Researcher: The target is a Streptococcus protein with a carboxymuconolactone decarboxylase-like domain. The binder is a nanobody, and numbering is sequential along each chain.

Target: MTQSRFDIGLEKFAEIDGELGQATKENLDQISPDLSRMVIEMFGDVYKREGLPLRTRELIAISTLLAMGGCEEQLRMHTYAALSAGVTKEEIVEILIQDINYCGIARVLNAAKVIKDVLA

Starting nanobody: QVQLVESGGGLVQAGGSLRLSCAASGSNSRFNIMGWYRQAPGKERELVAAIAYAGTTDYADSVKGRFTISRDNAKNTVYLQMNSLKPEDTAVYYCNFRVLVLRGGSFLIEDYWGKGTPVTVSS

Backbone model:
């Protein structure tokens, strides 16, 4: 009766956005069913945890993806996910400002372009 | 395919009120922003108000304090309460549904627009 890691992962995708989660799974399945399963299971392993609220996890995700650079598609998705979880436009702008000190202006400007498209 | 159905426009005297509604169908994504834009004759379409799924709002300066945007996520419907209307608010008002989608392996932003609902504010 215990849910599998995969079922938990699908459940967490659906809690955030079931339509986008399903589309993501279908896209990954075309590449490799093993990759799809691993991504979904790892997502569920993290997002099932109660140590941080969803909105806090999304703020962290935005800042982390900004810092990495080259993650524009994931940054776009997680900016929408943050808004869906109750993060405000003003809070997302504060991430950009905060990260000047830690990531440098170039990373922040590149991220700001992606985030601007979401926040229009 | 997302479809938007607008209602609630019309003719009103200055100082009056109108409430616009827009129902979206064809998407259940939470990754959307709904809003209202307006276009007066000879002018560019401009943002009036926008609201994210969780309730975060954005307003044009010209309507702050007079207009209120809200949404009912169960009905996928956005509302614009327009109070203290002025002749300058006369325009065609367009519902907008802006949503993140996955197309060909890429996350893309898609904009859907209603057909528009005329609002005329007379002196």
């Amino acid at each position: 009766m215990t849910q599998s890691r995969f079922d938990i992962g699908l459940e967490k995708f659906a809690e955030i956005d079931g339509e986008l989660g399903q589309a993501t799974k279908e896209n990954l399945d075309q590449i490799s069913p093993d990759l799809s399963r691993m991504v979904i299971e790892m997502f569920g392993d993290v997002y099932k945890r109660e140590g941080l609220p969803l909105r806090t996890r999304e703020l962290i995700a935005i800042s982390t993806l900004l810092a990495m650079g080259g993650c524009e598609e994931q940054l776009r998705m997680h900016t929408y996910a943050a808004l869906s979880a109750g993060v405000t436009k003003e809070e997302i702008v504060e991430i950009l400002i905060q990260d000047i000190n830690y990531c440098g202006i170039a990373r922040v400007l590149n991220a700001a372009k992606v985030i601007k498209d979401v926040l229009a | 395919q997302v479809q938007l159905v607008e209602s609630g426009g019309g003719l009103v005297q200055a100082g009056g009120s109108l409430r616009l509604s827009c129902a979206a169908s064809g998407s259940n994504s939470r990754f959307n922003i709904m809003g209202w834009y307006r276009q007066a004759p000879g002018k560019e379409r401009e943002l009036v108000a926008a609201i994210a799924y969780a309730g975060t709002t954005d307003y044009a300066d010209s309507v702050k304090g007079r207009f209120t945007i809200s949404r009912d996520n169960a009905k996928n419907t956005v509302y614009l309460q327009m109070n203290s209307l002025k002749p300058e608010d006369t325009a065609v008002y367009y519902c907008n549904f802006r949503v993140l989608v996955l197309r060909g392996g890429s996350f893309l932003i898609e904009d859907y627009w209603g057909k528009g609902t005329p609002v005329t504010v007379s002196s």

What is the site like?

Modeller: It is mostly helical. Target L20, M77 and Y80 form a hydrophobic patch, with acidic D17 and E19 on one flank and T88 and K89 on another. All structures and binding changes here are computed from modelled interfaces, not measured.

Researcher: Take F31Y with N32H, in CDR1. Binder F31 lies against target I16, D17, L20, M77, Y80, A81 and S84, while N32 grazes Y80. Any binding benefit?

Modeller: None; the pair is a predicted liability, with no reliable pose. Tyrosine's hydroxyl may suit that largely nonpolar pocket poorly, though N32H could also be responsible.

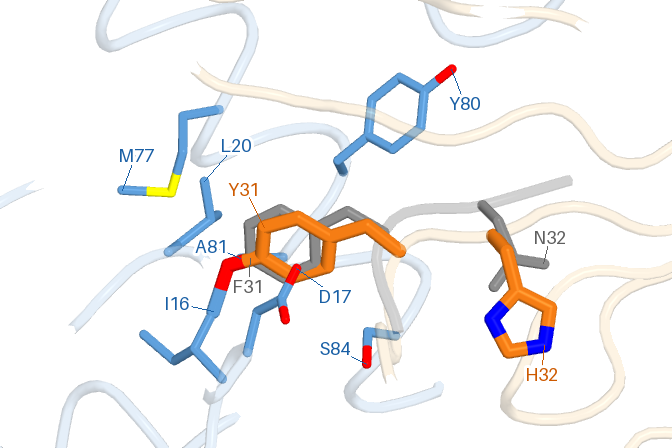
F31Y and N32H near target L20, M77 and Y80, with old side chains gray, new ones orange and target residues blue. These views use one predicted model apiece and draw its polar contacts as dashes; the text counts only contacts that most of the models share.

Researcher: Binder N28 hydrogen-bonds through its backbone to target E19, and L100 in CDR3 rests on R76, M77 and Y80. Suppose I say N28S with L100E would impair recognition. True?

Modeller: True, as predicted, and the pose is uncertain. Burying a carboxylate against methionine and tyrosine is probably costly, even beside an arginine, but the changes aren't separated.

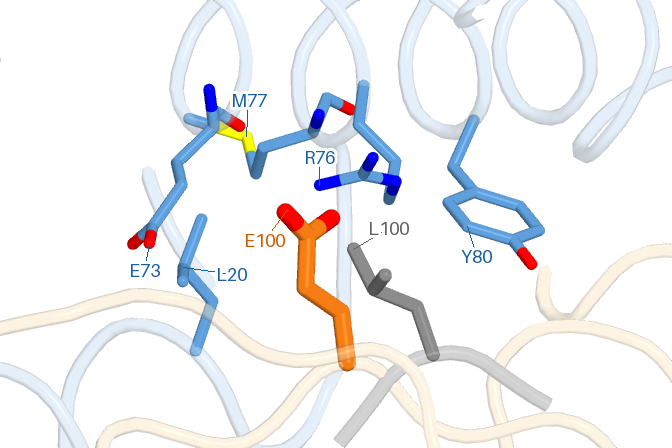
L100E beside target R76, M77 and Y80.

Researcher: Binder S27 only brushes target E19. Does binding survive S27D intact?

Modeller: No, it is predicted to weaken. The placement is unclear, but repulsion between the aspartate and E19 is plausible.

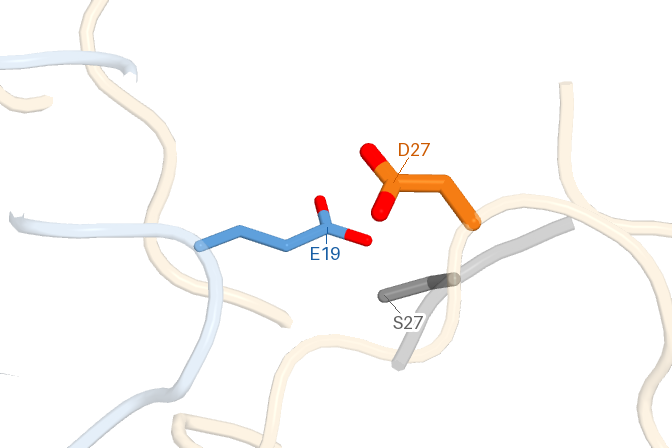
S27D beside target E19.

Researcher: Binder R30 hydrogen-bonds to the backbone of target E15, and Y53 in CDR2 skims S84. What is the net effect of R30V with Y53E?

Modeller: A predicted net loss, without a dependable pose. Valine's side chain cannot donate a hydrogen bond, which may matter, as may the new charge at 53. The starting nanobody remains the working design.

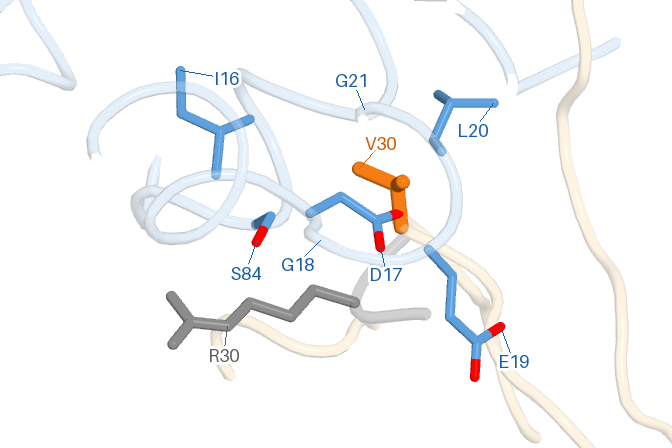
R30V, overlaid on the earlier pose, near target I16, D17 and E19.

Researcher: Now N28S with T56Y. Binder N28 has its backbone bond to target E19; T56 in CDR2 bonds to the V87 backbone and touches T88. Does this variant hold on more tightly?

Modeller: Seemingly yes, in the model, and it becomes the working design. S28 keeps the backbone bond and adds a hydrogen bond to E19. Y56 gives up V87 but lies against T88 and K89. Elsewhere, binder Y37 bonds to the target's A120 backbone, while binder I33 leaves Y80 and F107 loses its backbone bond to E73. Either change could be helping, and L100E now looks the likelier cause of the earlier loss with N28S.

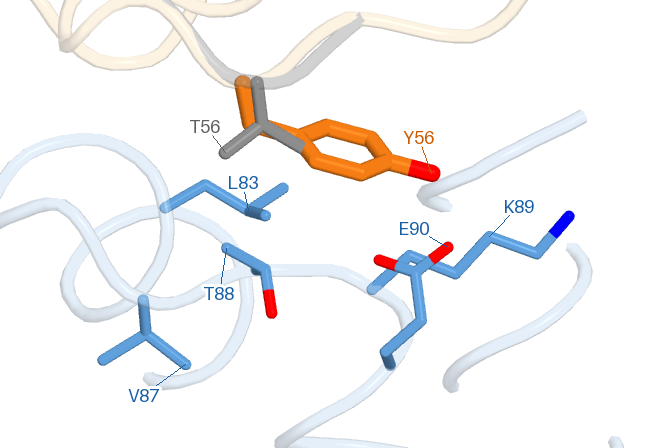
T56Y beside target V87, T88 and K89.

Researcher: Any benefit from S27T with L100G? Binder S27 barely reaches target E19, and L100 covers R76, M77 and Y80.

Modeller: None. This is a large predicted liability, with no trustworthy pose. Glycine probably leaves the patch uncovered and loosens CDR3, though S27T may contribute.

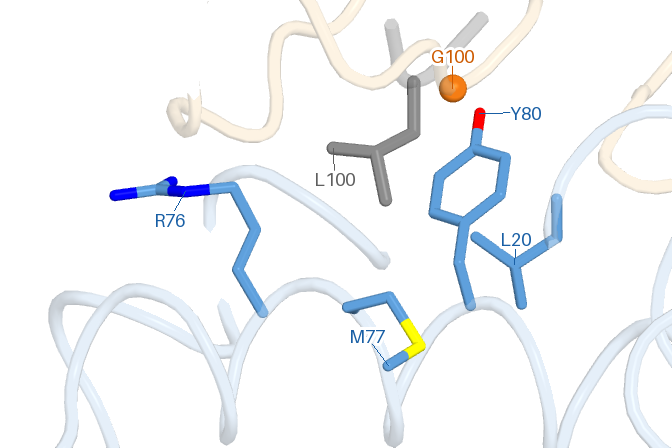
L100G near target R76, M77 and Y80.

Researcher: Binder I33 now touches target L119, and Y56 lies on T88 and K89. I33R with Y56S would impair recognition: true?

Modeller: True, severely so in the prediction, and the pose is unresolved. Arginine brings charge to a hydrophobic contact and serine offers less packing surface; either could explain it.

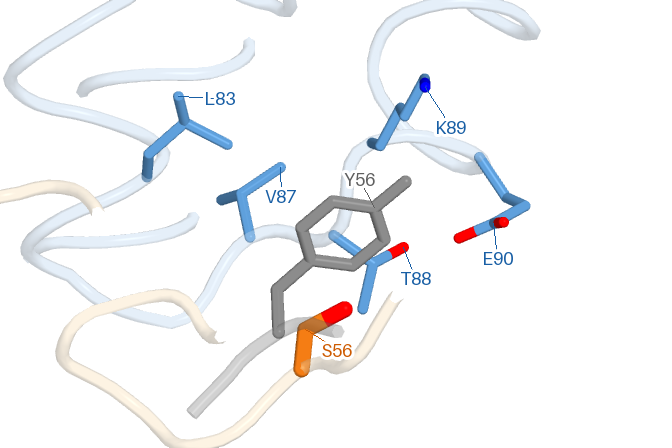
Y56S beside target T88 and K89.

Researcher: Does binding survive Y56D alone, replacing that same ring on target T88 and K89?

Modeller: Yes, and it is predicted to improve, so D56 enters the working design. It still touches T88 and now hydrogen-bonds to the K89 backbone. A short carboxylate seems well placed to accept that bond, making the ring dispensable.

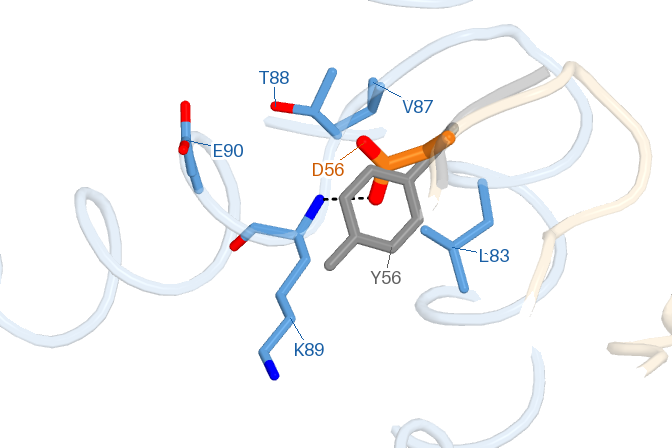
Y56D beside target T88, K89 and E90.

Researcher: Binder D58 in CDR2 forms a salt bridge with target K89, and S106 in CDR3 hydrogen-bonds to E73. What is the net effect of D58Q with S106P?

Modeller: A predicted net gain, and both are carried forward. Q58 only grazes K89 and L119, while P106 packs against E73. Binder L102 shifts from A23 onto E19 and L20, F107 leaves L20, and D56 sits near the like-charged E90. These contacts don't readily explain the gain. Proline may steady CDR3, but neither change is isolated.

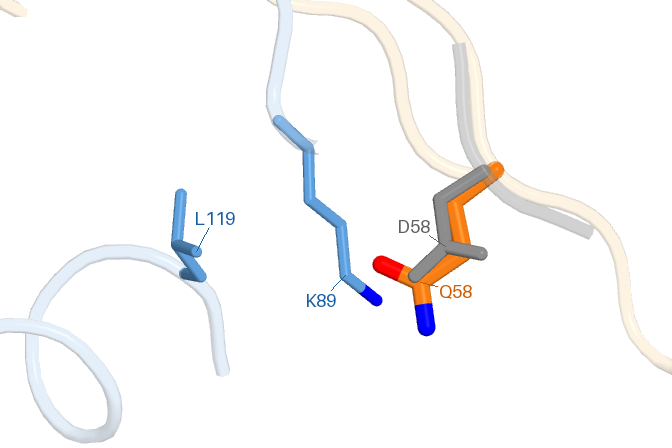
D58Q near target K89 and L119.

Researcher: Binder R30 now hydrogen-bonds with target E15 and D17, and F31 fills its pocket by L20, M77 and Y80. Does the R30G, F31V variant grip more tightly?

Modeller: Seemingly not; its predicted grip loosens greatly, and no pose is convincing. Both side chains shrink, probably stripping away much of CDR1's contact.

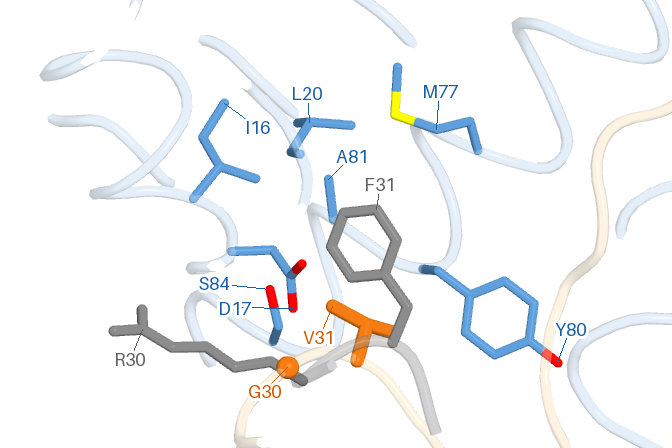
F31V and R30G, overlaid on the earlier pose, near target D17, L20 and Y80.

Researcher: Binder N32 skims target Y80, and D56 touches T88 and bonds to the K89 backbone, close to E90. Any benefit from N32L with D56E?

Modeller: None; the model makes it a major liability and cannot place it confidently. The longer glutamate may overshoot the backbone bond and approach E90, or leucine may disturb CDR1.

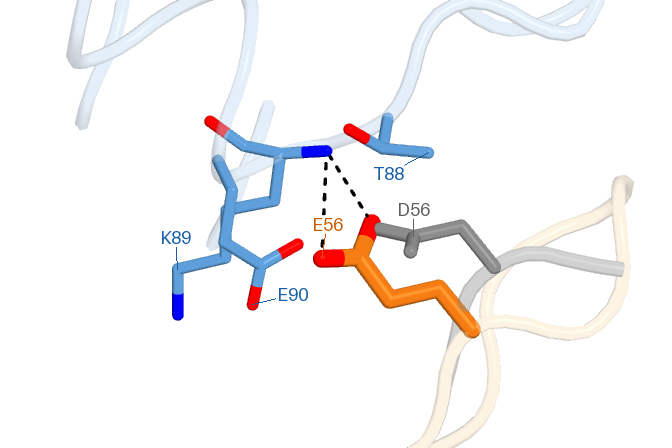
D56E beside target T88, K89 and E90.

Researcher: Binder Q58 hardly touches target K89 and L119. Q58F would impair recognition: true?

Modeller: True, and the predicted loss is large, with the pose in doubt. Such light contacts don't explain it, though a bulky nonpolar ring might crowd this edge.

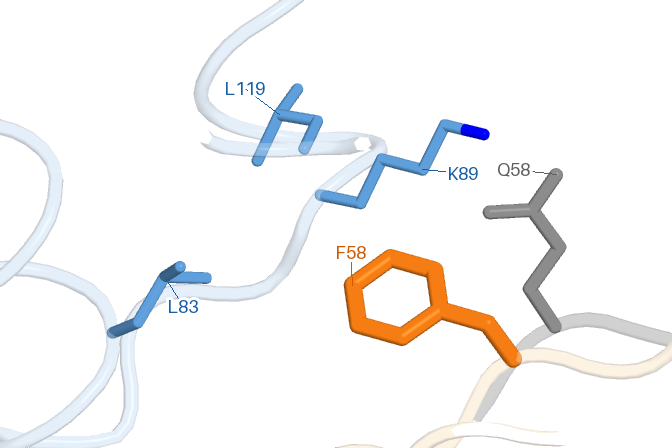
Q58F near target L83, K89 and L119.

Researcher: Binder L100 sits on target R76, M77 and Y80, and P106 on E73. Does binding survive L100T with P106L?

Modeller: No, it weakens sharply in the prediction, leaving no reliable pose. Threonine is shorter and more polar than leucine, so may cover the patch poorly. Losing proline could also relax the loop.

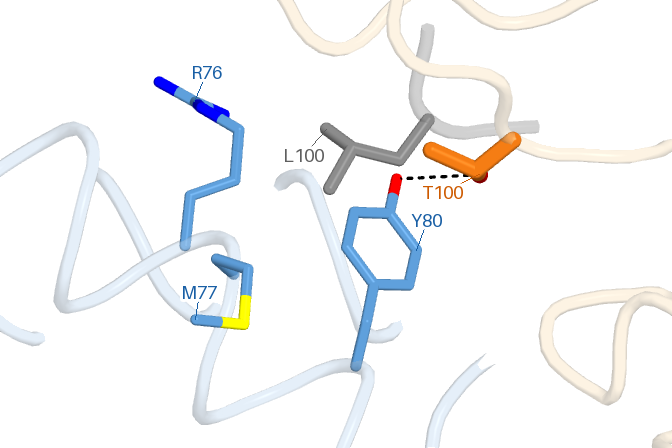
L100T beside target R76, M77 and Y80.

Researcher: What is the net effect of F31W with L100Q? Both original binder residues press on target M77 and Y80.

Modeller: A large predicted loss, with uncertain placement. Tryptophan may overfill the pocket, and glutamine puts a polar amide on a hydrophobic surface. Their shares can't be separated.

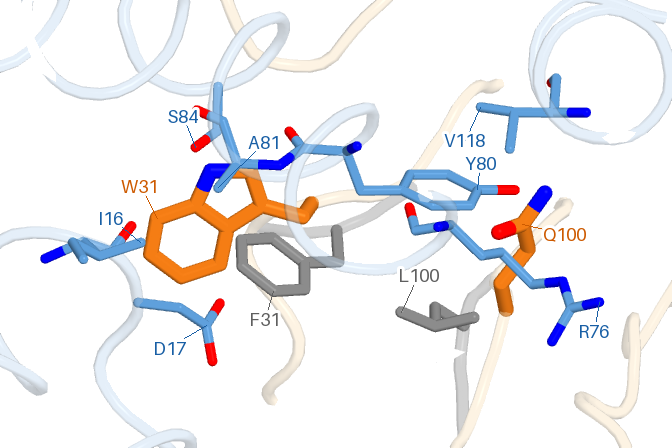
F31W and L100Q, overlaid on the earlier pose, near target R76, Y80 and A81.

Researcher: Binder I33 now contacts target Y80 and V118, while R98 in CDR3 bonds to the D117 backbone and touches A120. Does the I33L, R98K variant hold on more tightly?

Modeller: Seemingly not; its modelled grip is far looser, with no dependable pose. Both changes are conservative, so isoleucine's branching or arginine's reach and bonding geometry may matter.

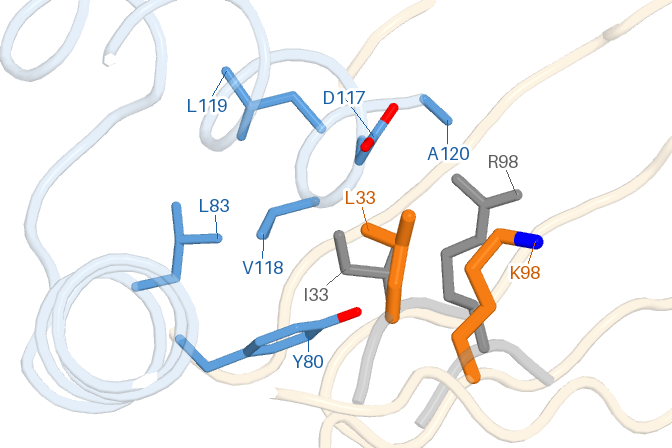
R98K and I33L, overlaid on the earlier pose, near target Y80, D117 and V118.

Researcher: Which design comes out best overall?

Modeller: The one carrying N28S, T56D, D58Q and S106P. It is predicted to bind far better than the start, with a moderately confident interface.

Its sequence: QVQLVESGGGLVQAGGSLRLSCAASGSSSRFNIMGWYRQAPGKERELVAAIAYAGDTQYADSVKGRFTISRDNAKNTVYLQMNSLKPEDTAVYYCNFRVLVLRGGPFLIEDYWGKGTPVTVSS

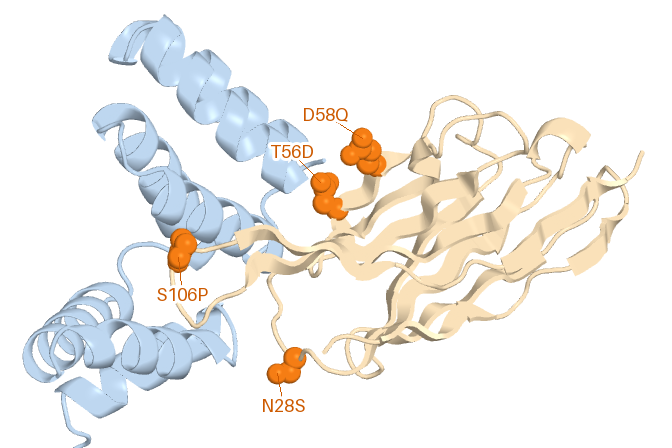
The whole final complex, with the target pale blue, the binder pale orange and side chains that differ from the start as orange spheres.

Researcher: What does this target want from a binder?

Modeller: The predictions favor a hydrophobic core of binder F31, I33, L100, F107 and I109 over the surface around target M77 and Y80. Around it they favor hydrogen bonding: S28 to target E19, S29 and R30 to D17, a short acidic D56 to the K89 backbone, and R98 to the D117 backbone. Q58 and P106 are favored as a pair.

They disfavor aspartate at binder position 27 and phenylalanine at 58. Resizing F31, putting a small or polar residue at 100, and replacing R30 or I33 also look risky, though that evidence comes only from paired changes.